# Designing a nanobody against Cytophaga arsenate reductase

The starting design is a 114-residue nanobody whose three binding loops, the CDRs, sit against the C-terminal helix and neighbouring strands of arsenate reductase from Cytophaga. All structures and binding effects here come from computation rather than measurement.

Target sequence: MPNITLFGIKNCDTMQKAFHWLDSKHIAYTFHDFKKGNLTQEDVSFWLKDLTIEEVINKKGTTWKKLSEDEKNAVSNENAAIELILKNPSLVKRPLVQMGKKHVVGFNPEQWDILFS

Starting nanobody: QVQLVESGGGLVQAGGSLRLSCAASGSLSQYVAVGWYRQAPGKQRELVAAILWDGTTNYADSVKGRFTLSRDNAKNTVYLQMNSLKPEDTAVYYCNVVGNSLYWGQGTQVTVSS

A model of the two together, with the target as the first chain:
């Protein structure tokens, strides 16, 4: 199993459930906290080699709803989507789980039992 | 959306063998894991075996050494070879794949008589 990196926001309820689940199973991981900054273009570009923009961006939250129509329309372009994510990391569905070149999005214990057992 | 079709279940005597197949309607290489669960009457569904995108295999302790999971990417099919079957292996066996969601087949019955 490759090293596991979780991307997200530490104080999010879903992230806390994910941390507790991983800790209870003694599964090692690295946490990349969006609030400490340092999400880079390289990080997001790497995600998009495996995931679609639709899989990464949460279009149901308030951060998305506050975007202008020009910004919403621009996300079909990968470079524009990367720029938007870097300015608004809360757009990223969380946790975003990186396992080498493969990713899964969201905390789902049944799914995670298959992946990390 | 992927469709999964299991086959190969049936009735077998203890000590015997069966080979389950799970045919997928699309490429299995896009998923992070493919595997098998089983559910016996009155019990919770349990993981039997899974193969991850990196080739790592996981087996439940109760089946290690007896069951072997393999994949044929050309046929988009995953196999579960079940040897030295025991009555305790009697269950409905479900194929699943892991992507952004879990996708399940309809299941195939395996019955092991003593």

Numbering is sequential along each chain, not by an antibody scheme. The binder's Val32, Tyr37, Leu52 and Val98 cover a hydrophobic target patch around Ile114 and Leu115. Its Trp53 reaches the target's N-terminus, and its Arg45 forms a salt bridge with target Glu110.

Each design makes substitutions in the binder and is compared with the parent sequence, the best so far. Only beneficial designs are carried forward.

## Design 1

What does N58L do in CDR2?

Prediction: It is strongly deleterious. Asn58 only grazes target Ile114 and Ser117, yet with leucine no reliable binding pose emerges. Such light contacts do not explain the loss.

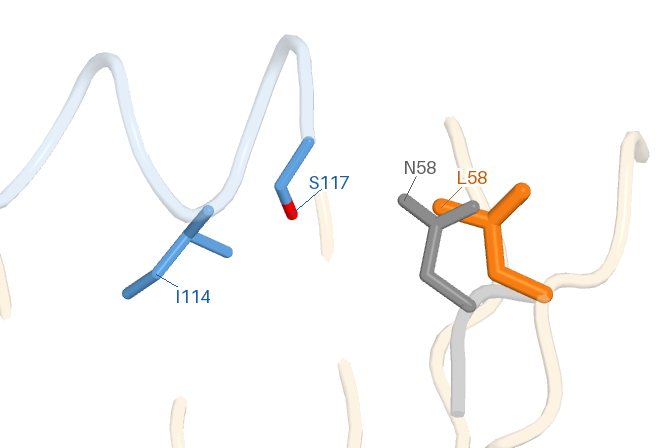
N58L beside target Ile114 and Ser117, with the old side chain gray, the new one orange and target residues blue. Only one of the repeated predictions is pictured each time, with dashes for its possible hydrogen bonds; the description keeps to bonds found in a majority of the models.

## Design 2

How do D54R in CDR2 and N96S in CDR3 fare together?

Prediction: The pair is strongly deleterious, leaving the pose uncertain. Asp54 lies lightly against target Met1 and Pro2, and Asn96 against target Ile114. Neither the charge reversal nor the shorter side chain can be singled out.

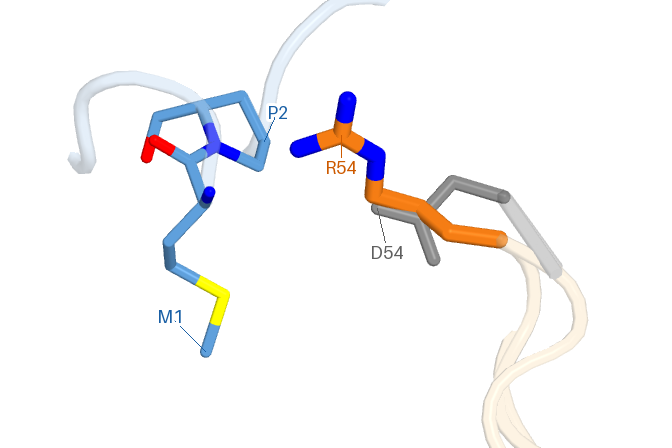
D54R near target Met1 and Pro2.

## Design 3

What follows from L52E in CDR2 with V98I in CDR3?

Prediction: The effect is strongly deleterious, with no dependable pose. Leu52 rests on target Leu115, and Val98 on target Gln111, Ile114 and Leu115. A charge may be costly on this hydrophobic patch, though the larger isoleucine could also crowd it.

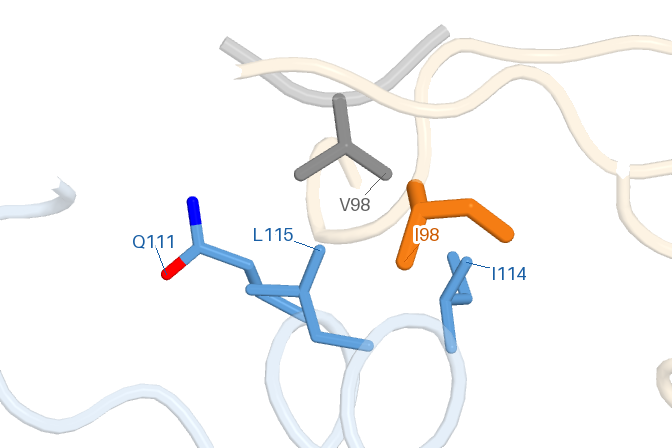
V98I, overlaid on the earlier pose, with target Gln111, Ile114 and Leu115.

## Design 4

What happens with W53E in CDR2?

Prediction: This substitution is strongly deleterious, and the complex cannot be placed confidently. Trp53 lies across target Met1, Pro2, Met99 and Lys102. Glutamate probably cannot replace that broad, nonpolar surface, even with a lysine nearby.

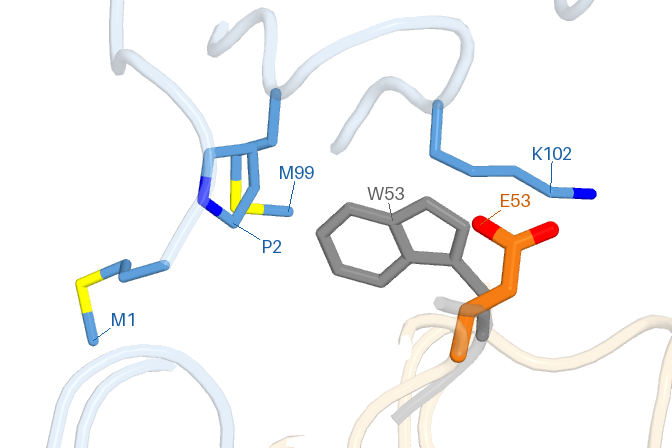
W53E among target Met1, Pro2, Met99 and Lys102.

## Design 5

How does W53Y combine with N100Q in CDR3?

Prediction: Together they are neutral. Tyr53 keeps the contact with target Lys102 and hydrogen-bonds to the backbone of target Met99, but packs less widely than tryptophan. Gln100 trades a hydrogen bond to target Glu55 for bonds to the backbone of target His103 and Val105. Gains and losses may cancel.

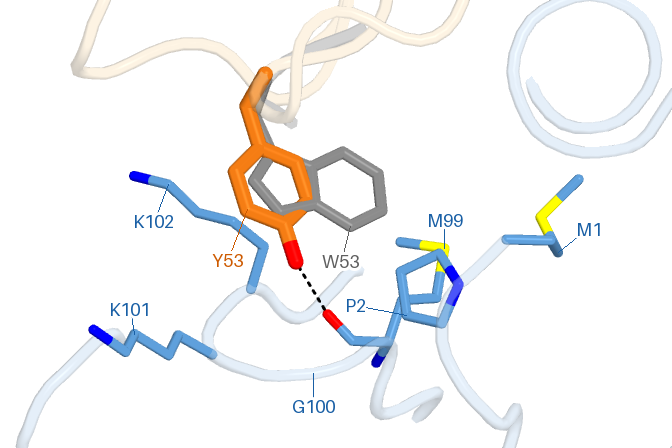
W53Y near target Met1, Pro2 and Met99 through Lys102.

## Design 6

What does L102V do in CDR3?

Prediction: It is beneficial, and this design becomes the parent sequence. Valine retains leucine's packing on target Glu110 and Gln111 and adds Ile114. Binder Val32 also reaches target Met99, although the Arg45 salt bridge disappears. The compact, branched side chain may seat better against the helix.

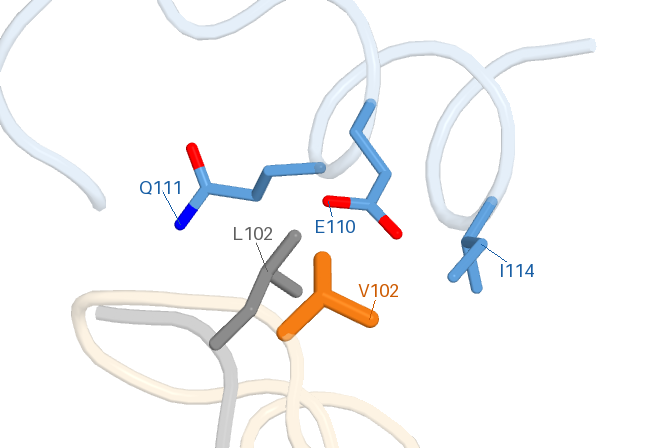
L102V against target Glu110, Gln111 and Ile114.

## Design 7

What is the effect of L52Y?

Prediction: The change is neutral. Leu52 now just brushes target Ile114, whereas tyrosine reaches target Met1 and hydrogen-bonds to the backbone of target Leu115. Binder Tyr37 and Leu47 engage target Ser117, but Val98 loses target Gln111. The added contacts bring no clear advantage.

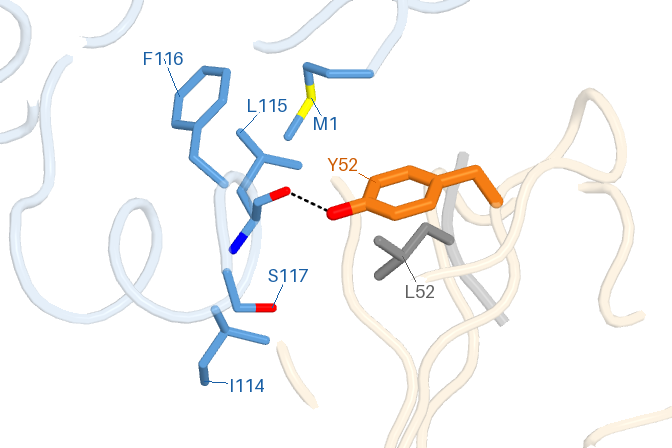
L52Y near target Met1 and Ile114 through Ser117.

## Design 8

How do S101I and V102I fare in CDR3?

Prediction: This pair is neutral. Ser101 skims target Gln111, while Ile101 finds no lasting partner. Ile102 covers the same target residues as valine, suggesting that either branched side chain fits.

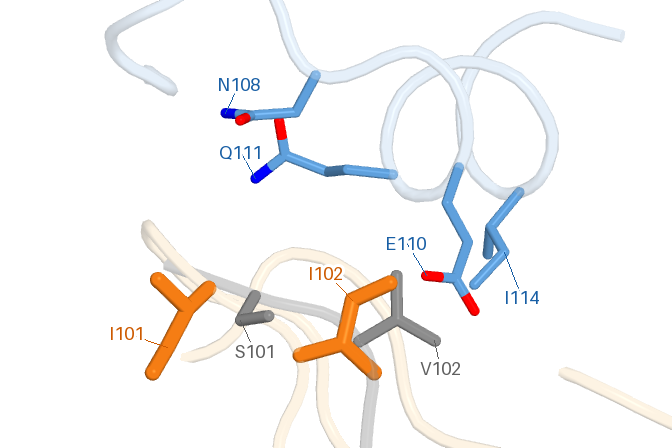
S101I and V102I beside target Asn108, Glu110, Gln111 and Ile114.

## Design 9

What comes of A33V in CDR1?

Prediction: The result is strongly deleterious, and no convincing pose remains. Ala33 sits at the edge of contact with target Ile114 and Leu115. Valine's extra bulk may crowd the interface or disturb the nanobody itself.

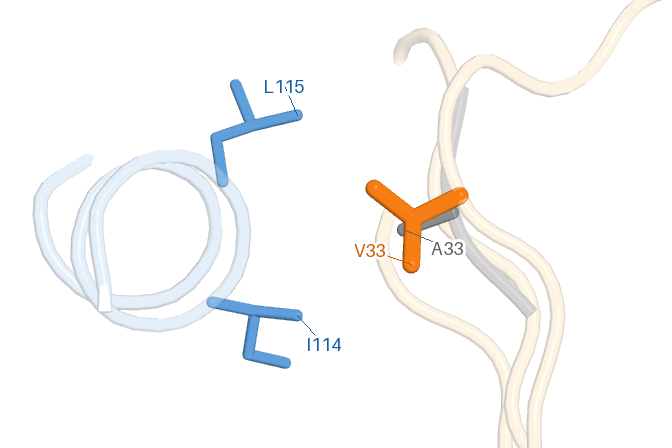
A33V beside target Ile114 and Leu115.

## Design 10

What happens when L52R accompanies V102L?

Prediction: The combination is deleterious. Unlike leucine, Arg52 hydrogen-bonds to the backbone of target Ile114, Leu115 and Ser117, and the Arg45 salt bridge returns. However, binder Leu102 and Gly99 both lose their hold on target Gln111. Undoing L102V could account for the decline, so arginine's own effect is unclear.

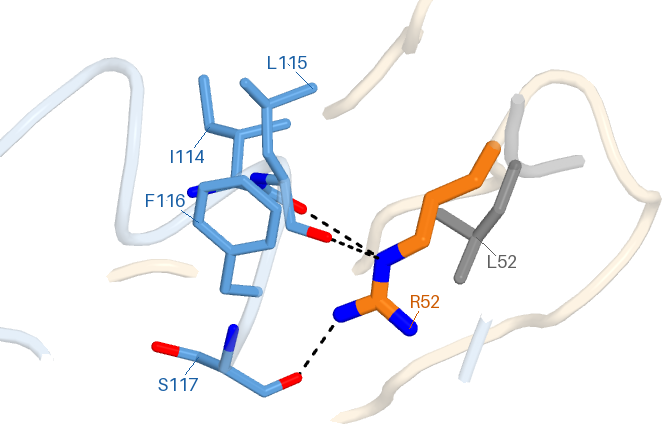
L52R along target Ile114 through Ser117.

## Design 11

What does N100Q do on its own?

Prediction: It is strongly beneficial, giving a new parent sequence. Asn100 makes only a glancing contact with target Gln111. Gln100 bonds to that residue through its backbone, while its side chain hydrogen-bonds to the backbone of target His103 and Val105. The extra length probably brings this strand within reach. Neutral design 5 also had Gln100, but with Tyr53 and Leu102, so context appears to matter.

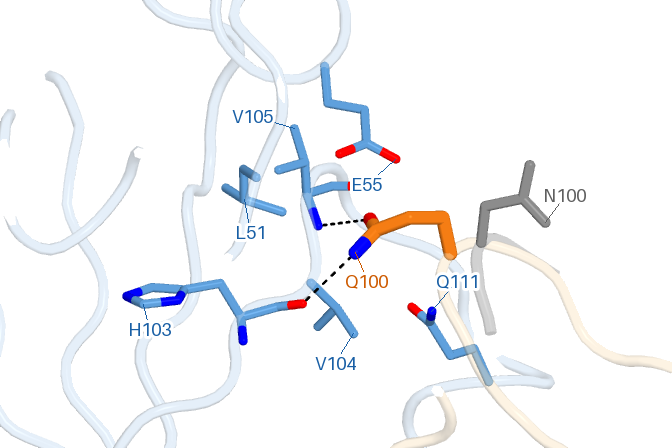
N100Q near target Leu51, Glu55, His103 through Val105, and Gln111.

## Design 12

How does W53Y fare alone?

Prediction: Its effect is neutral. Trp53 now lies on target Ile4, Met99, Leu115 and Phe116, and tyrosine keeps these except for exchanging Ile4 for Pro2. Either aromatic ring seems adequate.

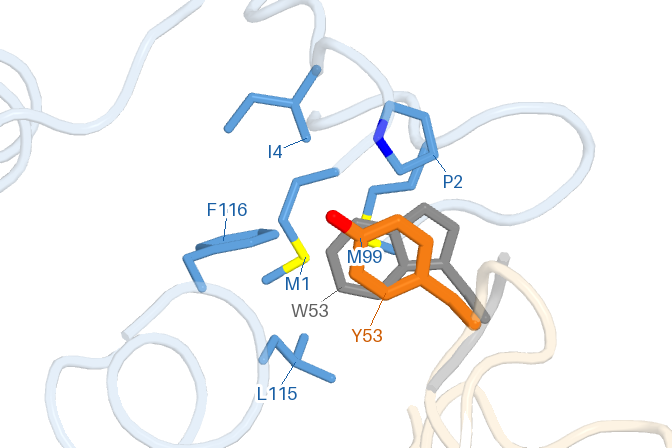
W53Y among target Met1, Pro2, Ile4, Met99, Leu115 and Phe116.

## Design 13

What follows from G99A with Q100R?

Prediction: These substitutions are jointly deleterious. Ala99 preserves glycine's backbone bond to target Gln111. Arg100 forms salt bridges with target Asp50 and Glu55 but abandons target His103 and Val105. Leaving that strand may be the cost, though alanine could also strain the loop.

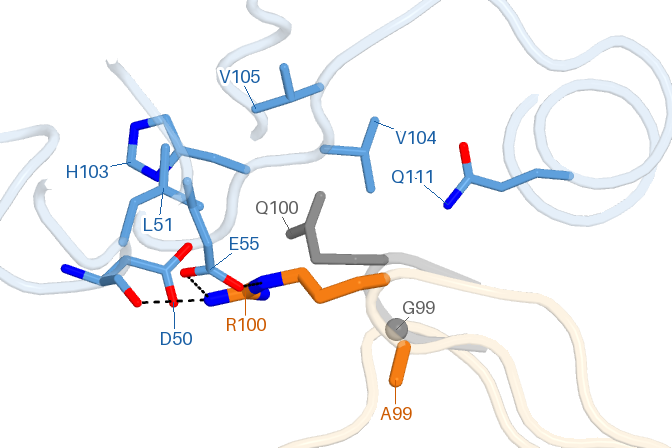
G99A and Q100R near target Asp50, Leu51, Glu55, His103 through Val105, and Gln111.

## Design 14

What do L52Y and W53Y do together?

Prediction: The pair is beneficial and joins the parent sequence. In place of leucine's faint contacts, Tyr52 packs on target Met1, Pro2 and Met99 and bonds to the backbone of target Leu115. Tyr53 leaves tryptophan's site for the target loop, hydrogen-bonding to the backbone of Met99 and Lys101. Binder Tyr37 and Leu47 gain target Ser117, while CDR3 sheds some contacts.

Each substitution alone is neutral, although L52Y is tested on an earlier parent. The rings may cooperate, with the smaller Tyr53 making room for Tyr52.

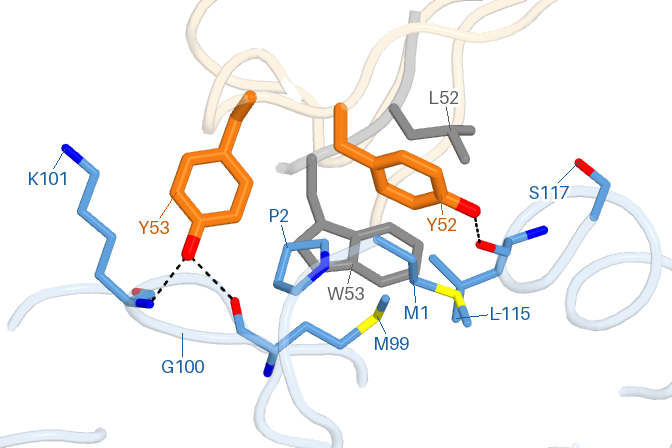
L52Y and W53Y near target Met1, Pro2, Met99 through Lys101, Leu115 and Ser117.

## Design 15

What is the effect of Q100M?

Prediction: It is neutral. Methionine lacks glutamine's hydrogen bond to target Val105 but packs on target Leu51, Glu55, Val104 and Val105, keeping the backbone bond to Gln111. Reaching the strand seems to matter more than polarity.

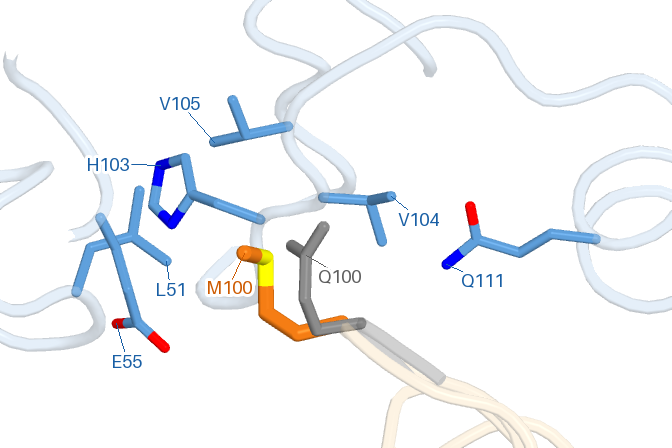
Q100M near target Leu51, Glu55, His103 through Val105, and Gln111.

## Design 16

How does Y31S in CDR1 combine with Y52E?

Prediction: The outcome is strongly deleterious, with no trustworthy pose. Tyr31 hardly meets target Lys102, whereas Tyr52 spans the target's N-terminus, Met99 and Leu115. Glutamate at 52 is the likelier cause, as in design 3, but neither design isolates it.

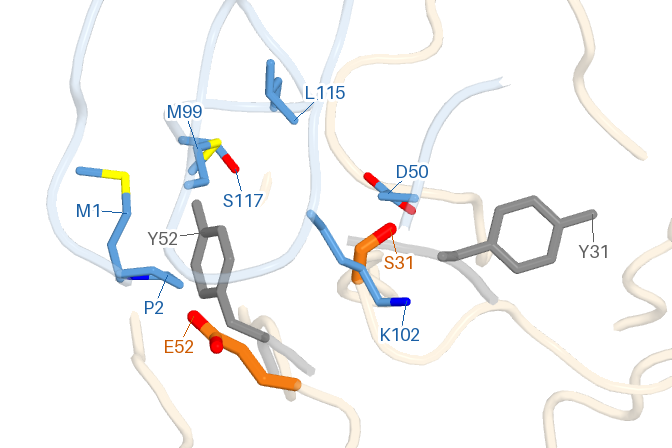
Y31S and Y52E, overlaid on the earlier pose, with target Met1, Pro2, Met99, Lys102 and Leu115.

## Design 17

What does N96L do?

Prediction: This substitution is deleterious. Leucine packs on target Ile114, which asparagine only grazes, but binder Tyr37 loses its bond to target Ser117, and Gln100 its packing on target Val105. The local gain may come from shifting the wider interface unfavorably.

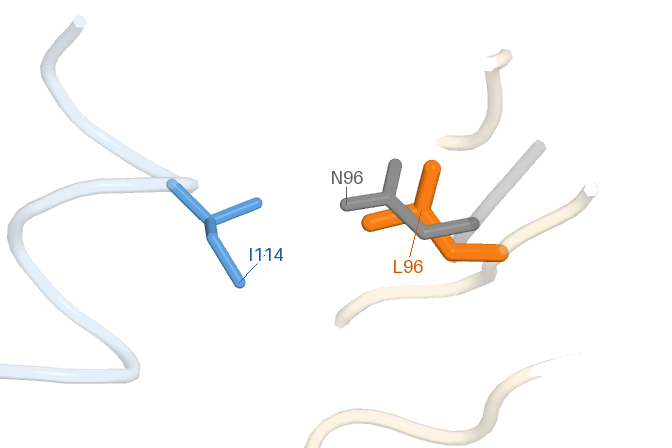
N96L beside target Ile114.

## Design 18

What happens with Y52A?

Prediction: It is strongly deleterious. Alanine keeps none of tyrosine's contacts, and binder Tyr37 and Leu47 disengage from the target's C-terminus. Tyr53 picks up target Ile4 and Phe116, apparently without making up for the missing ring.

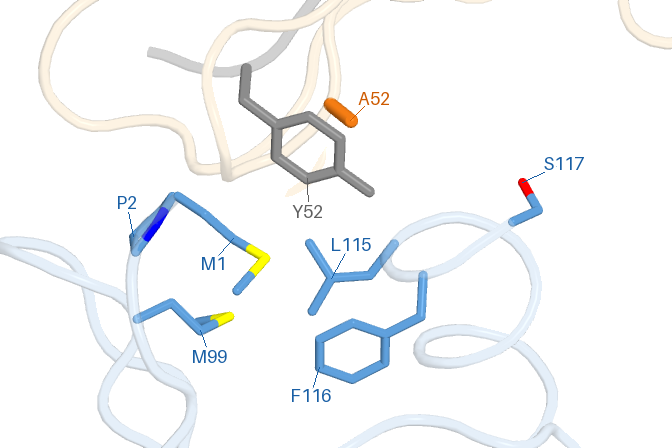
Y52A near target Met1, Pro2, Met99 and Leu115 through Ser117.

## Design 19

What happens with Y52M?

Prediction: The change is deleterious, though less so than alanine. Methionine packs on target Leu115 but lacks tyrosine's hydrogen bond and its reach to target Met1, Pro2 and Met99. Binder Tyr37 and Leu47 again lose target Ser117. Hydrophobic bulk seems only a partial replacement.

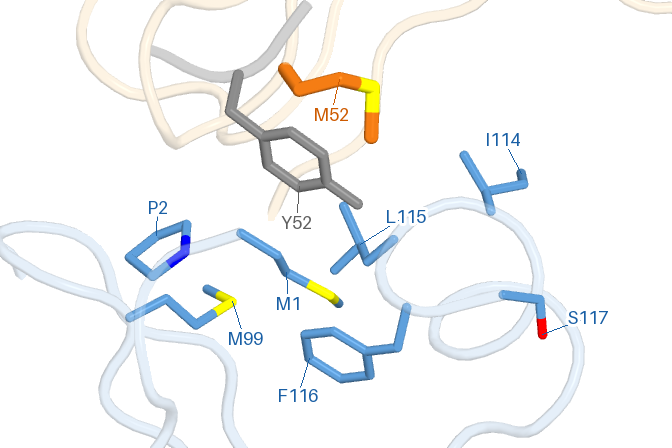
Y52M near target Met1, Pro2, Met99 and Ile114 through Ser117.

## What this target wants

Design 14 is the best overall, carrying L52Y, W53Y, N100Q and L102V. It is predicted to be strongly beneficial relative to the start, and its interface is modelled with confidence.

Final nanobody: QVQLVESGGGLVQAGGSLRLSCAASGSLSQYVAVGWYRQAPGKQRELVAAIYYDGTTNYADSVKGRFTLSRDNAKNTVYLQMNSLKPEDTAVYYCNVVGQSVYWGQGTQVTVSS

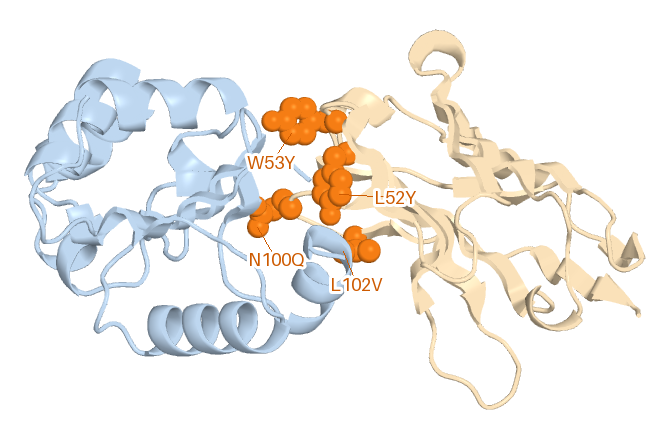
The final complex, with the target pale blue, the binder pale orange and side chains that differ from the start as orange spheres.

The predictions favor a hydrophobic center, with binder Val32, Tyr37, Val98, Val102 and Trp104 covering target Ile114 and Leu115. At binder position 102 they favor compact valine, with isoleucine apparently tolerated. Position 100 suits a long, uncharged side chain, glutamine or methionine, that reaches target Val105, while the backbone of binder residues 99 and 100 bonds to target Gln111. Positions 52 and 53 do best as paired tyrosines, whose rings cover target Pro2 and Met99 and whose hydroxyls can bond to exposed backbone.

The predictions argue against glutamate at binder position 53 and probably 52, against shrinking Tyr52, and against valine at 33 or leucine at 58 or 96, even though the original residues there make little contact. Extra salt bridges are no guarantee either: both designs that gain them are predicted to be deleterious.